# Fitting a nanobody to a DUF2604 protein

The starting design is a 126-residue nanobody with no reliably predicted way of sitting on its target, a DUF2604 domain-containing protein from Alphaproteobacteria. All structures and outcomes here are computed, and none comes from an assay.

Target sequence: MSDKSNHKKGDDHGDGGDKKVDLTLVVSSTEVTVKAKLEDTLLEVAEIALKKSENLGRPVADWVLRKEDGEELDLSRTVASYGFNDGDLLSLALKAGVAG

Starting nanobody: EVQLVESGGGLVQAGDSLRLSCTASGRTSSIYAMAWFRQAPGKEREFVSVIYLTFGVTDYADSVRGRFSISADSAKNTVYLQMNSLKPEDTAVYYCAVRDRPSGYSIAQGPDGYHWGQGTQVTVSS

Co-folded model of the target and the binder:
């Protein structure tokens, strides 16, 4: 594939079948980057972002993932189904009225 | 490339208010966050405030929380910092900074991920 050049020294063990995208998530007010496989669900992306931002006190179901245009993302869908580009920005925020 | 122009700095007395502005021009469509940093003489540059433009999420350094307020006019690519109840320790050069979506973003993302303004001096006297 023309994108094989993104494989760097130190991670060349895989057969390279999985393409990834770098997503930037603002989790409440904490910015994290998730290197997501195209076959990952947005649920998996959200869980990674919550772990990276140390937001572990509530289940992922209490959170809403949105695009910049405000579209709420379906966590059961894959990263591929949304057609993200590297560096695309998402917000991950607690649902309004979630009791803690 | 993006260009940043700060304005609104000056000399004020303790307890006064001041409003800083920063307007971005050039390649601005990829900017997703605008921030203020400051640098006092002999100190390292420190974070003051950030706004994530599309989401409207804000954050502040503890030293300014409750006194400073960040806002944006995204139609004008302009961010504001309203500084109330100024103290002598707020004296610094205030820098506007922006984050944009990386295109070909490298792992060493320091200066390549940020664009800095020239800074505007704020001096708060007794």
């Amino acid at each position: 594939m023309s994108d094989k050049s993104n494989h760097k020294k130190g991670d060349d063990h895989g057969d390279g079948g999985d393409k990834k995208v770098d997503l930037t998530l603002v989790v409440s007010s904490t910015e994290v980057t998730v290197k997501a496989k195209l076959e990952d669900t947005l649920l998996e992306v959200a869980e990674i972002a919550l772990k990276k931002s140390e937001n572990l006190g509530r289940p992922v179901a209490d959170w809403v993932l949105r695009k910049e245009d405000g579209e709420e993302l379906d966590l059961s869908r894959t990263v591929a189904s949304y057609g993200f580009n590297d560096g695309d920005l998402l917000s991950l925020a607690l649902k309004a009225g979630v009791a803690g | 490339e993006v260009q940043l122009v700060e304005s609104g700095g000056g000399l004020v007395q303790a307890g006064d208010s001041l409003r800083l502005s920063c307007t971005a021009s050039g390649r601005t469509s990829s900017i997703y966050a605008m921030a203020w940093f400051r640098q006092a003489p002999g100190k390292e540059r420190e974070f003051v405030s950030v706004i994530y433009l599309t989401f409207g999420v804000t954050d502040y350094a503890d030293s300014v929380r409750g006194r400073f307020s960040i806002s944006a006019d995204s139609a004008k690519n302009t961010v504001y910092l309203q500084m109330n109840s100024l103290k002598p320790e707020d004296t610094a050069v205030y820098y506007c900074a922006v984050r944009d979506r990386p295109s070909g973003y490298s792992i060493a993302q320091g200066p390549d991920g940020y664009h800095w303004g020239q800074g505007t001096q704020v001096t708060v006297s007794s």

Numbering runs sequentially along each chain, without an antibody scheme. Replacements are always in the nanobody, whose binding loops are CDR1, CDR2 and CDR3. Each round modifies the current lead, initially the starting design, and is compared with it.

## 1. What does F55Y/D59E/P102L do?

Phe55 and Asp59 lie in CDR2 and Pro102 in CDR3, all without known partners. The calculation disfavors the trio. Placement stays uncertain, so contacts cannot explain why.

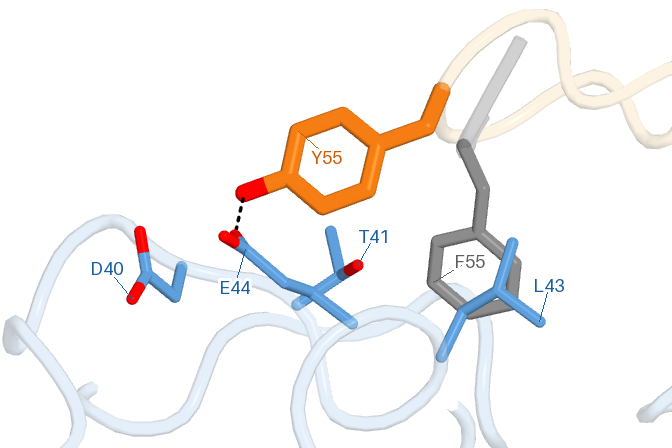
F55Y near target Asp40, Thr41, Leu43 and Glu44, with the old binder overlaid on the new pose (old side chain gray, new orange, target blue). Throughout, dashed lines are the polar contacts of just the one model drawn; the text goes by what most predictions agree on, which may be fewer bonds.

## 2. How does Y32H/Y52G/F55W fare?

These replacements change aromatic residues in CDR1 (Tyr32) and CDR2 (Tyr52, Phe55), none with established contacts. The set is disfavored, and no dependable pose emerges to single out a cause.

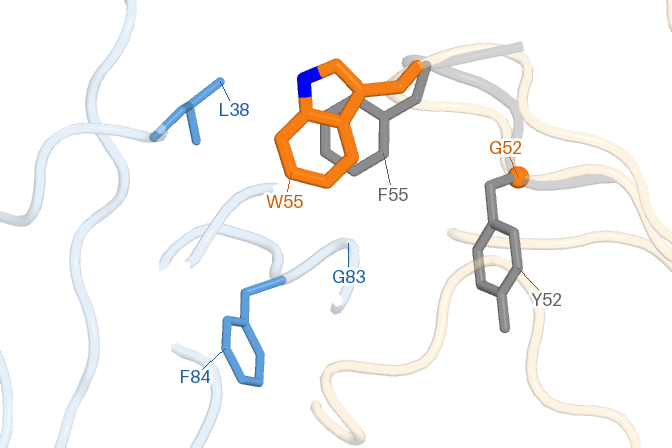
F55W and Y52G near target Leu38, Gly83 and Phe84, with the old binder overlaid.

## 3. What happens with Y52E?

Tyr52, still without a defined partner, trades its ring for a negative charge. The calculation disfavors this. The ring may be useful, though the unsettled pose cannot confirm it.

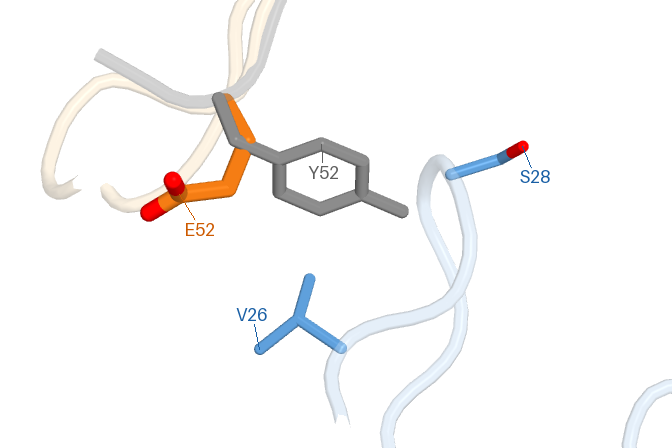
Y52E near target Val26 and Ser28, with the old binder overlaid.

## 4. What comes of V57I?

Val57 in CDR2, also without known contacts, grows by one carbon. The replacement is favored and becomes the current lead. A credible pose appears, with Ile57 against target Val26 and Ser29. The extra nonpolar reach probably helps seat CDR2 where a target strand runs into a loop.

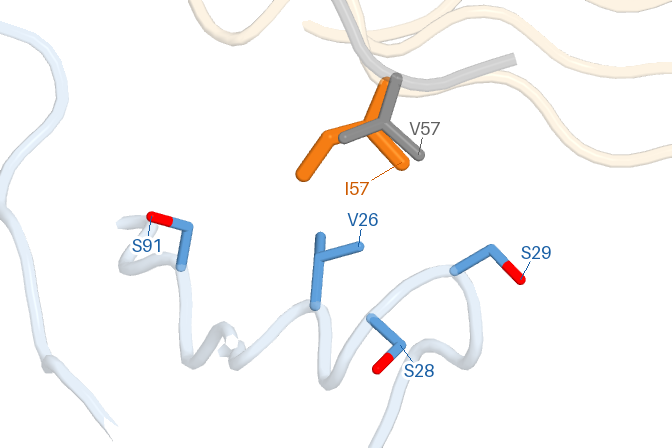
V57I beside target Val26, Ser28, Ser29 and Ser91.

## 5. Where does Y52H/F55V/G110N lead?

Tyr52 touches target Val26 and hydrogen-bonds to target Glu31. Phe55 lies against target Val26, Lys67, Glu68, Leu89, Leu90 and Ser91, while Gly110 in CDR3 has no regular partner.

The combination is strongly disfavored, and the pose becomes unreliable. Shrinking both CDR2 side chains plausibly removes too much packing surface, though the individual effects cannot be separated.

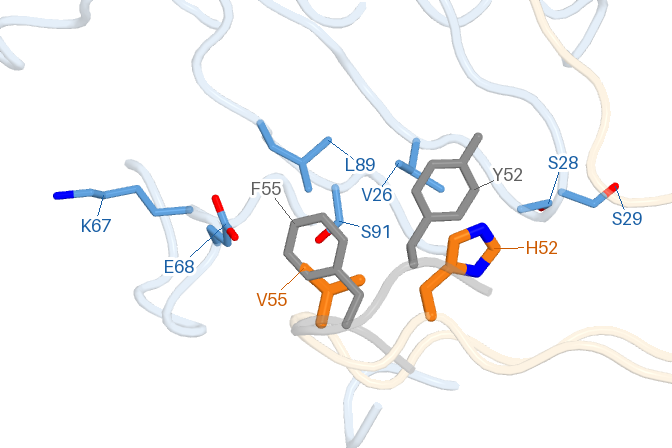
F55V and Y52H with target Val26, Ser29, Glu68, Leu89 and their neighbors.

## 6. What is the effect of T54S/I107V/Q109Y?

Thr54 in CDR2 touches and hydrogen-bonds to target Glu68. Ile107 and Gln109 in CDR3 make no lasting contact with the target.

The calculation favors the set, which is carried forward. Ser54 keeps the bond and the contact, suggesting that a hydroxyl suffices without threonine's methyl. Val107 and Tyr109 find no consistent partner, leaving the gain unexplained.

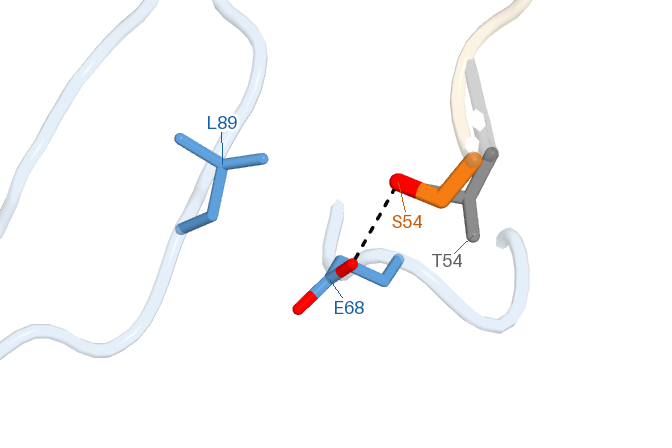
T54S beside target Glu68 and Leu89.

## 7. What follows from R101Y?

Arg101 in CDR3 forms a salt bridge with target Glu68. Tyrosine here is heavily disfavored, and the nanobody no longer has a clear placement. The likely reason is that a neutral ring cannot replace the charge pairing.

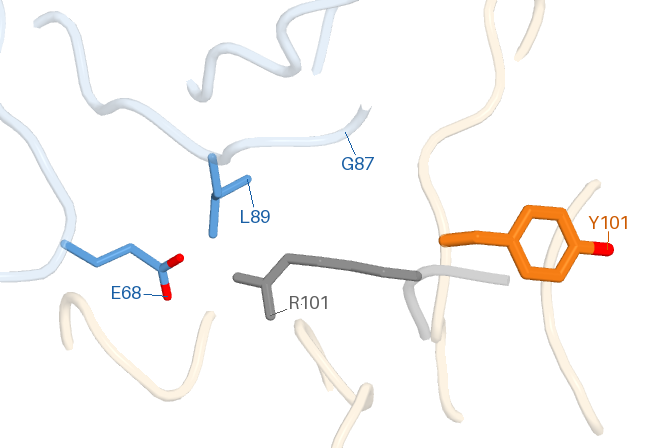
R101Y overlaid on the earlier pose, near target Glu68, Gly87 and Leu89.

## 8. How is F55W/R99Y/Y105S judged?

Phe55 covers the target patch around Val26 and Leu89. In CDR3, Arg99 forms a salt bridge with target Glu31, and Tyr105 has no stable contact.

The calculation strongly disfavors the trio and cannot place it with confidence. Tryptophan may crowd the patch, and Tyr99 lacks the charge for the bridge. Either could contribute.

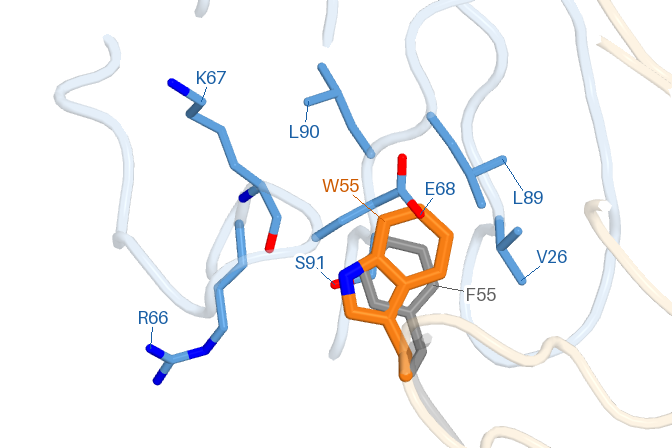
F55W overlaid on the earlier pose, near target Val26, Glu68, Leu89 and their neighbors.

## 9. What does D100L bring?

Asp100 sits between the two bridging arginines of CDR3 without engaging the target itself. Leucine is favored, giving a new lead. It makes no persistent contact either, so any explanation is indirect. Removing a negative charge may free the arginines to pair with the target's glutamates.

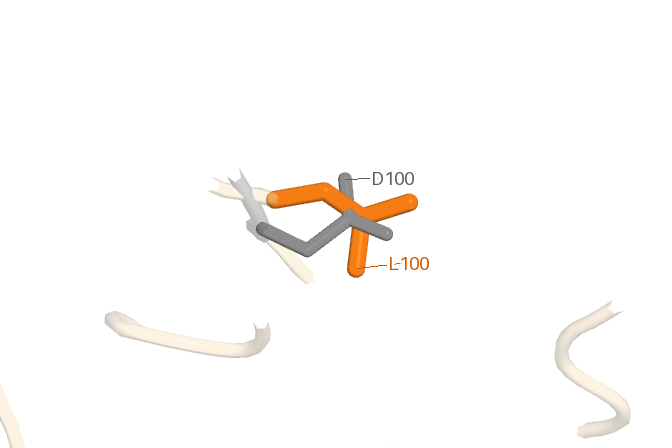
D100L, with no target residue close enough to draw.

## 10. How does Y52F/A108G/G113D turn out?

Tyr52 rests against target Val26 and Glu31, hydrogen-bonding to the latter. Ala108 and Gly113 in CDR3 have no regular partners.

This set is favored by the calculation and becomes the current lead. Phe52 gives up the hydrogen bond but keeps both neighbors and adds target Ser29, so the ring seems to matter more than the hydroxyl. Arg101 now reaches target Leu89, Ile57 leaves target Val26, and Gly108 and Asp113 stay unengaged. No single replacement can take the credit.

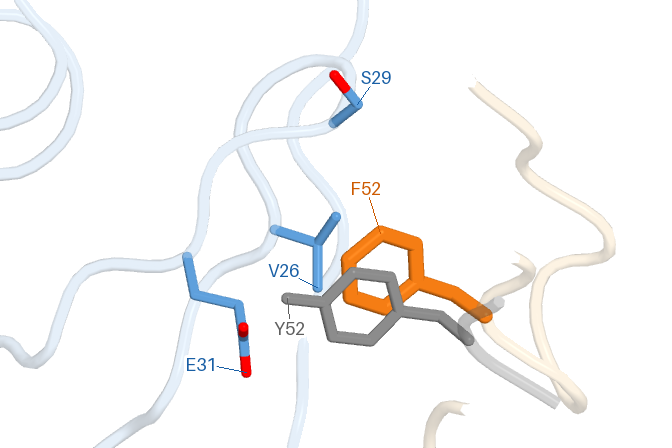
Y52F beside target Val26, Ser29 and Glu31.

## 11. What about S103T/Y105G/Y109Q?

All three lie in CDR3, where Tyr109 grazes target Thr33 and Ser103 and Tyr105 make no lasting contact. The calculation disfavors the combination. None of the new residues engages the target. Losing so faint a contact explains little, and an altered loop shape is possible.

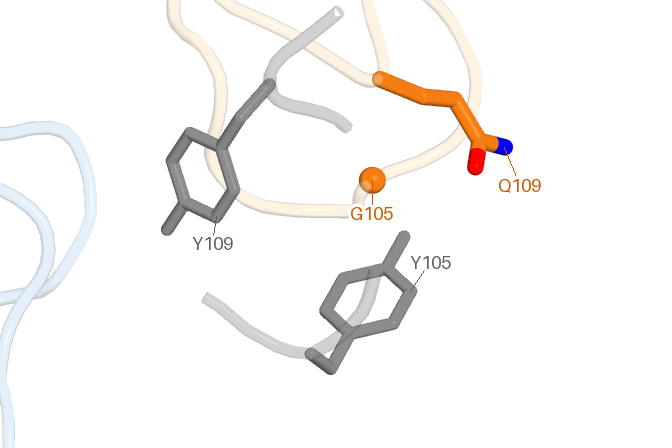
Y109Q and Y105G, with the old binder overlaid and no target residue close enough to draw.

## 12. What does F55V do alone?

Phe55 now spans target Val26, Glu68, Leu89, Leu90 and Ser91. Valine is strongly disfavored, leaving no trustworthy pose. It is nonpolar too, but probably too short to cover this patch. The same replacement may have been enough to cause the setback in round 5.

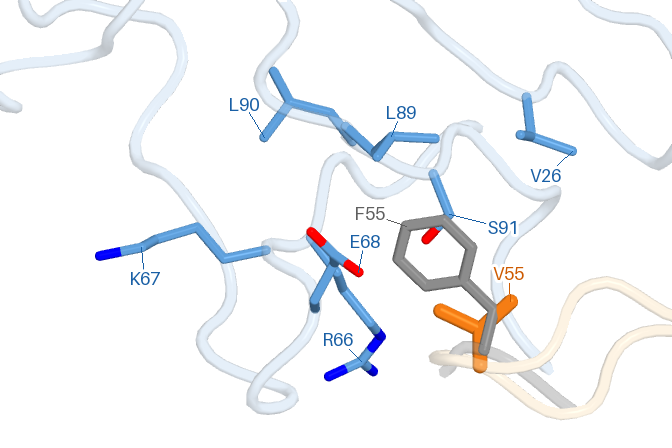
F55V overlaid on the earlier pose, near target Val26, Glu68, Leu89 and their neighbors.

## 13. How does S103V compare?

Ser103 in CDR3 has no consistent target partner. The calculation disfavors valine by a wide margin. Val103 finds no partner either, but Arg101 loses its contact with target Leu89. A side chain that branches near the backbone may distort the loop, which would also fit the threonine in round 11.

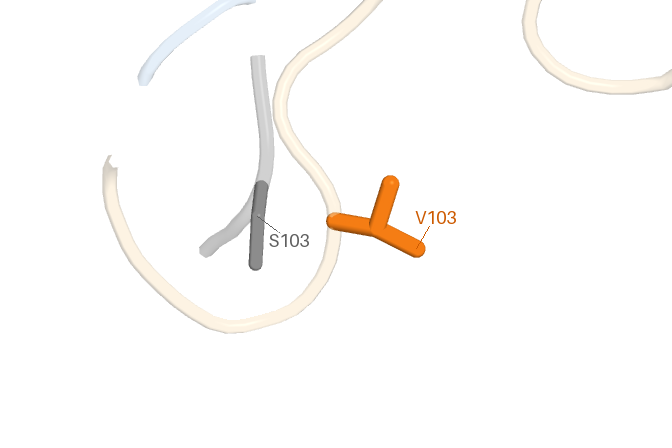
S103V, with the old binder overlaid and no target residue close enough to draw.

## 14. What results from F52V?

Phe52 lies against target Val26, Ser29 and Glu31. The replacement is heavily disfavored, and the pose becomes uncertain. Together with the glycine, glutamate and histidine variants, this suggests that the site needs a broad six-membered ring.

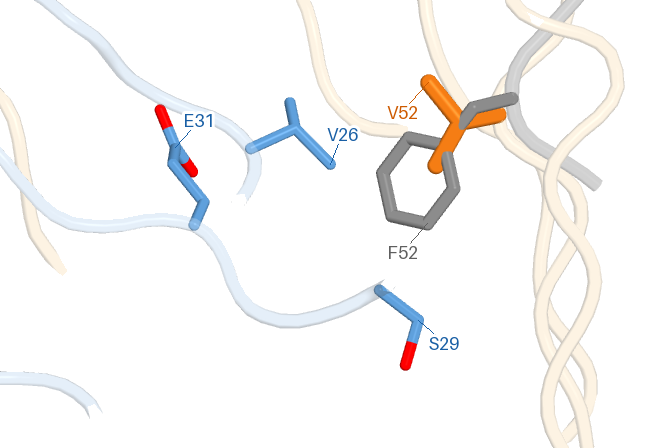
F52V beside target Val26, Ser29 and Glu31.

## 15. What difference does R101M make?

Arg101 pairs with target Glu68 and leans on target Leu89. Methionine is strongly disfavored by the calculation, with no reliable placement. It offers a long, flexible chain but no charge, so, as with tyrosine, the missing salt bridge is the likely cause.

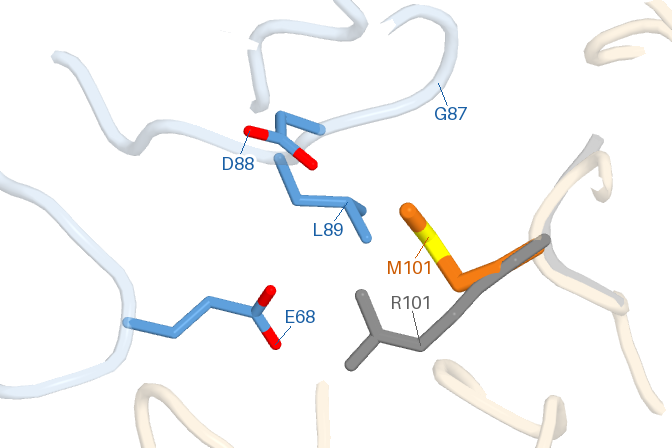
R101M overlaid on the earlier pose, near target Glu68, Gly87, Asp88 and Leu89.

## 16. How does I57V/Y105G/Y109Q perform?

Ile57 touches target Ser29, Tyr109 brushes target Thr33, and Tyr105 has no regular partner. The calculation strongly disfavors the set. Val57 still touches Ser29, while Gly105 and Gln109 are unengaged, so contacts say little. Round 11 shares both CDR3 replacements and falls less far, which, alongside round 4, hints that isoleucine matters.

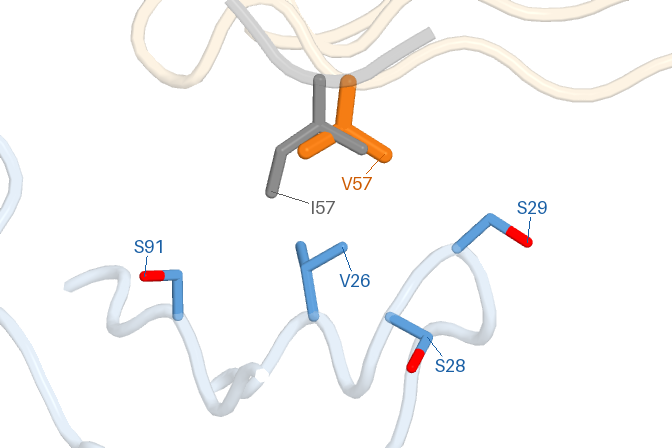
I57V beside target Val26, Ser28, Ser29 and Ser91.

## 17. What happens with Y32L/R101E/Y114D?

Tyr32 hydrogen-bonds to target Glu31 and touches both it and target Leu89. Arg101 bridges to target Glu68 and also meets Leu89, while Tyr114 in CDR3 makes no stable contact.

The trio is heavily disfavored and has no dependable pose. Leucine cannot supply the side-chain hydrogen bond, and Glu101 would probably repel target Glu68, though their shares of the loss are unknown.

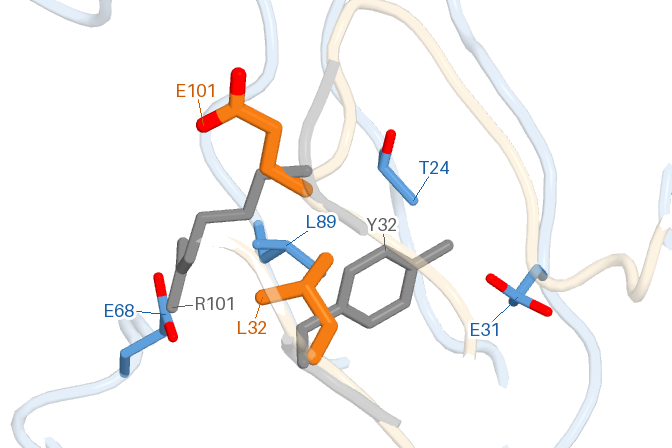
Y32L and R101E overlaid on the earlier pose, near target Thr24, Glu31, Glu68 and Leu89.

## Which design comes out ahead?

The lead from round 10 is the best overall, carrying Y52F/T54S/V57I/D100L/I107V/A108G/Q109Y/G113D. The calculation favors it far above the start and predicts its interface with confidence.

Final nanobody: EVQLVESGGGLVQAGDSLRLSCTASGRTSSIYAMAWFRQAPGKEREFVSVIFLSFGITDYADSVRGRFSISADSAKNTVYLQMNSLKPEDTAVYYCAVRLRPSGYSVGYGPDDYHWGQGTQVTVSS

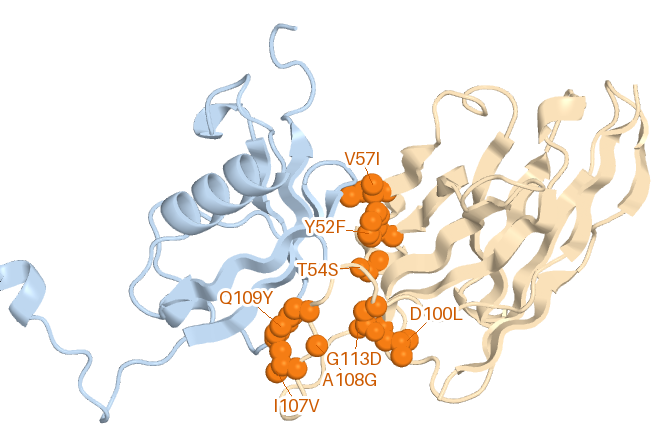
The final complex, with the target pale blue, the nanobody pale orange and side chains that differ from the start as orange spheres.

## What does this target want from a binder?

The predictions favor nonpolar cover for the target's strand surface around Val26 and Leu89. CDR2 supplies it through phenyl rings at 52 and 55, with Ile57 alongside at target Ser29.

They also favor positive charges and hydrogen-bond donors for the nearby glutamates. Target Glu31 pairs with the nanobody's Arg99 and Tyr32, and target Glu68 with its Arg101 and Ser54. The nanobody's Asp59 adds a hydrogen bond to target Ser29. Support for positions 32, 54, 59 and 99 comes only from modelled contacts and combined replacements.

The predictions argue against shrinking the side chains at 52, 55 or 57, and against removing the positive charge at 101. Larger rings at 55 appear only in disfavored combinations. Even CDR3 positions without steady contacts matter, with leucine preferred to aspartate at 100 and serine to valine at 103.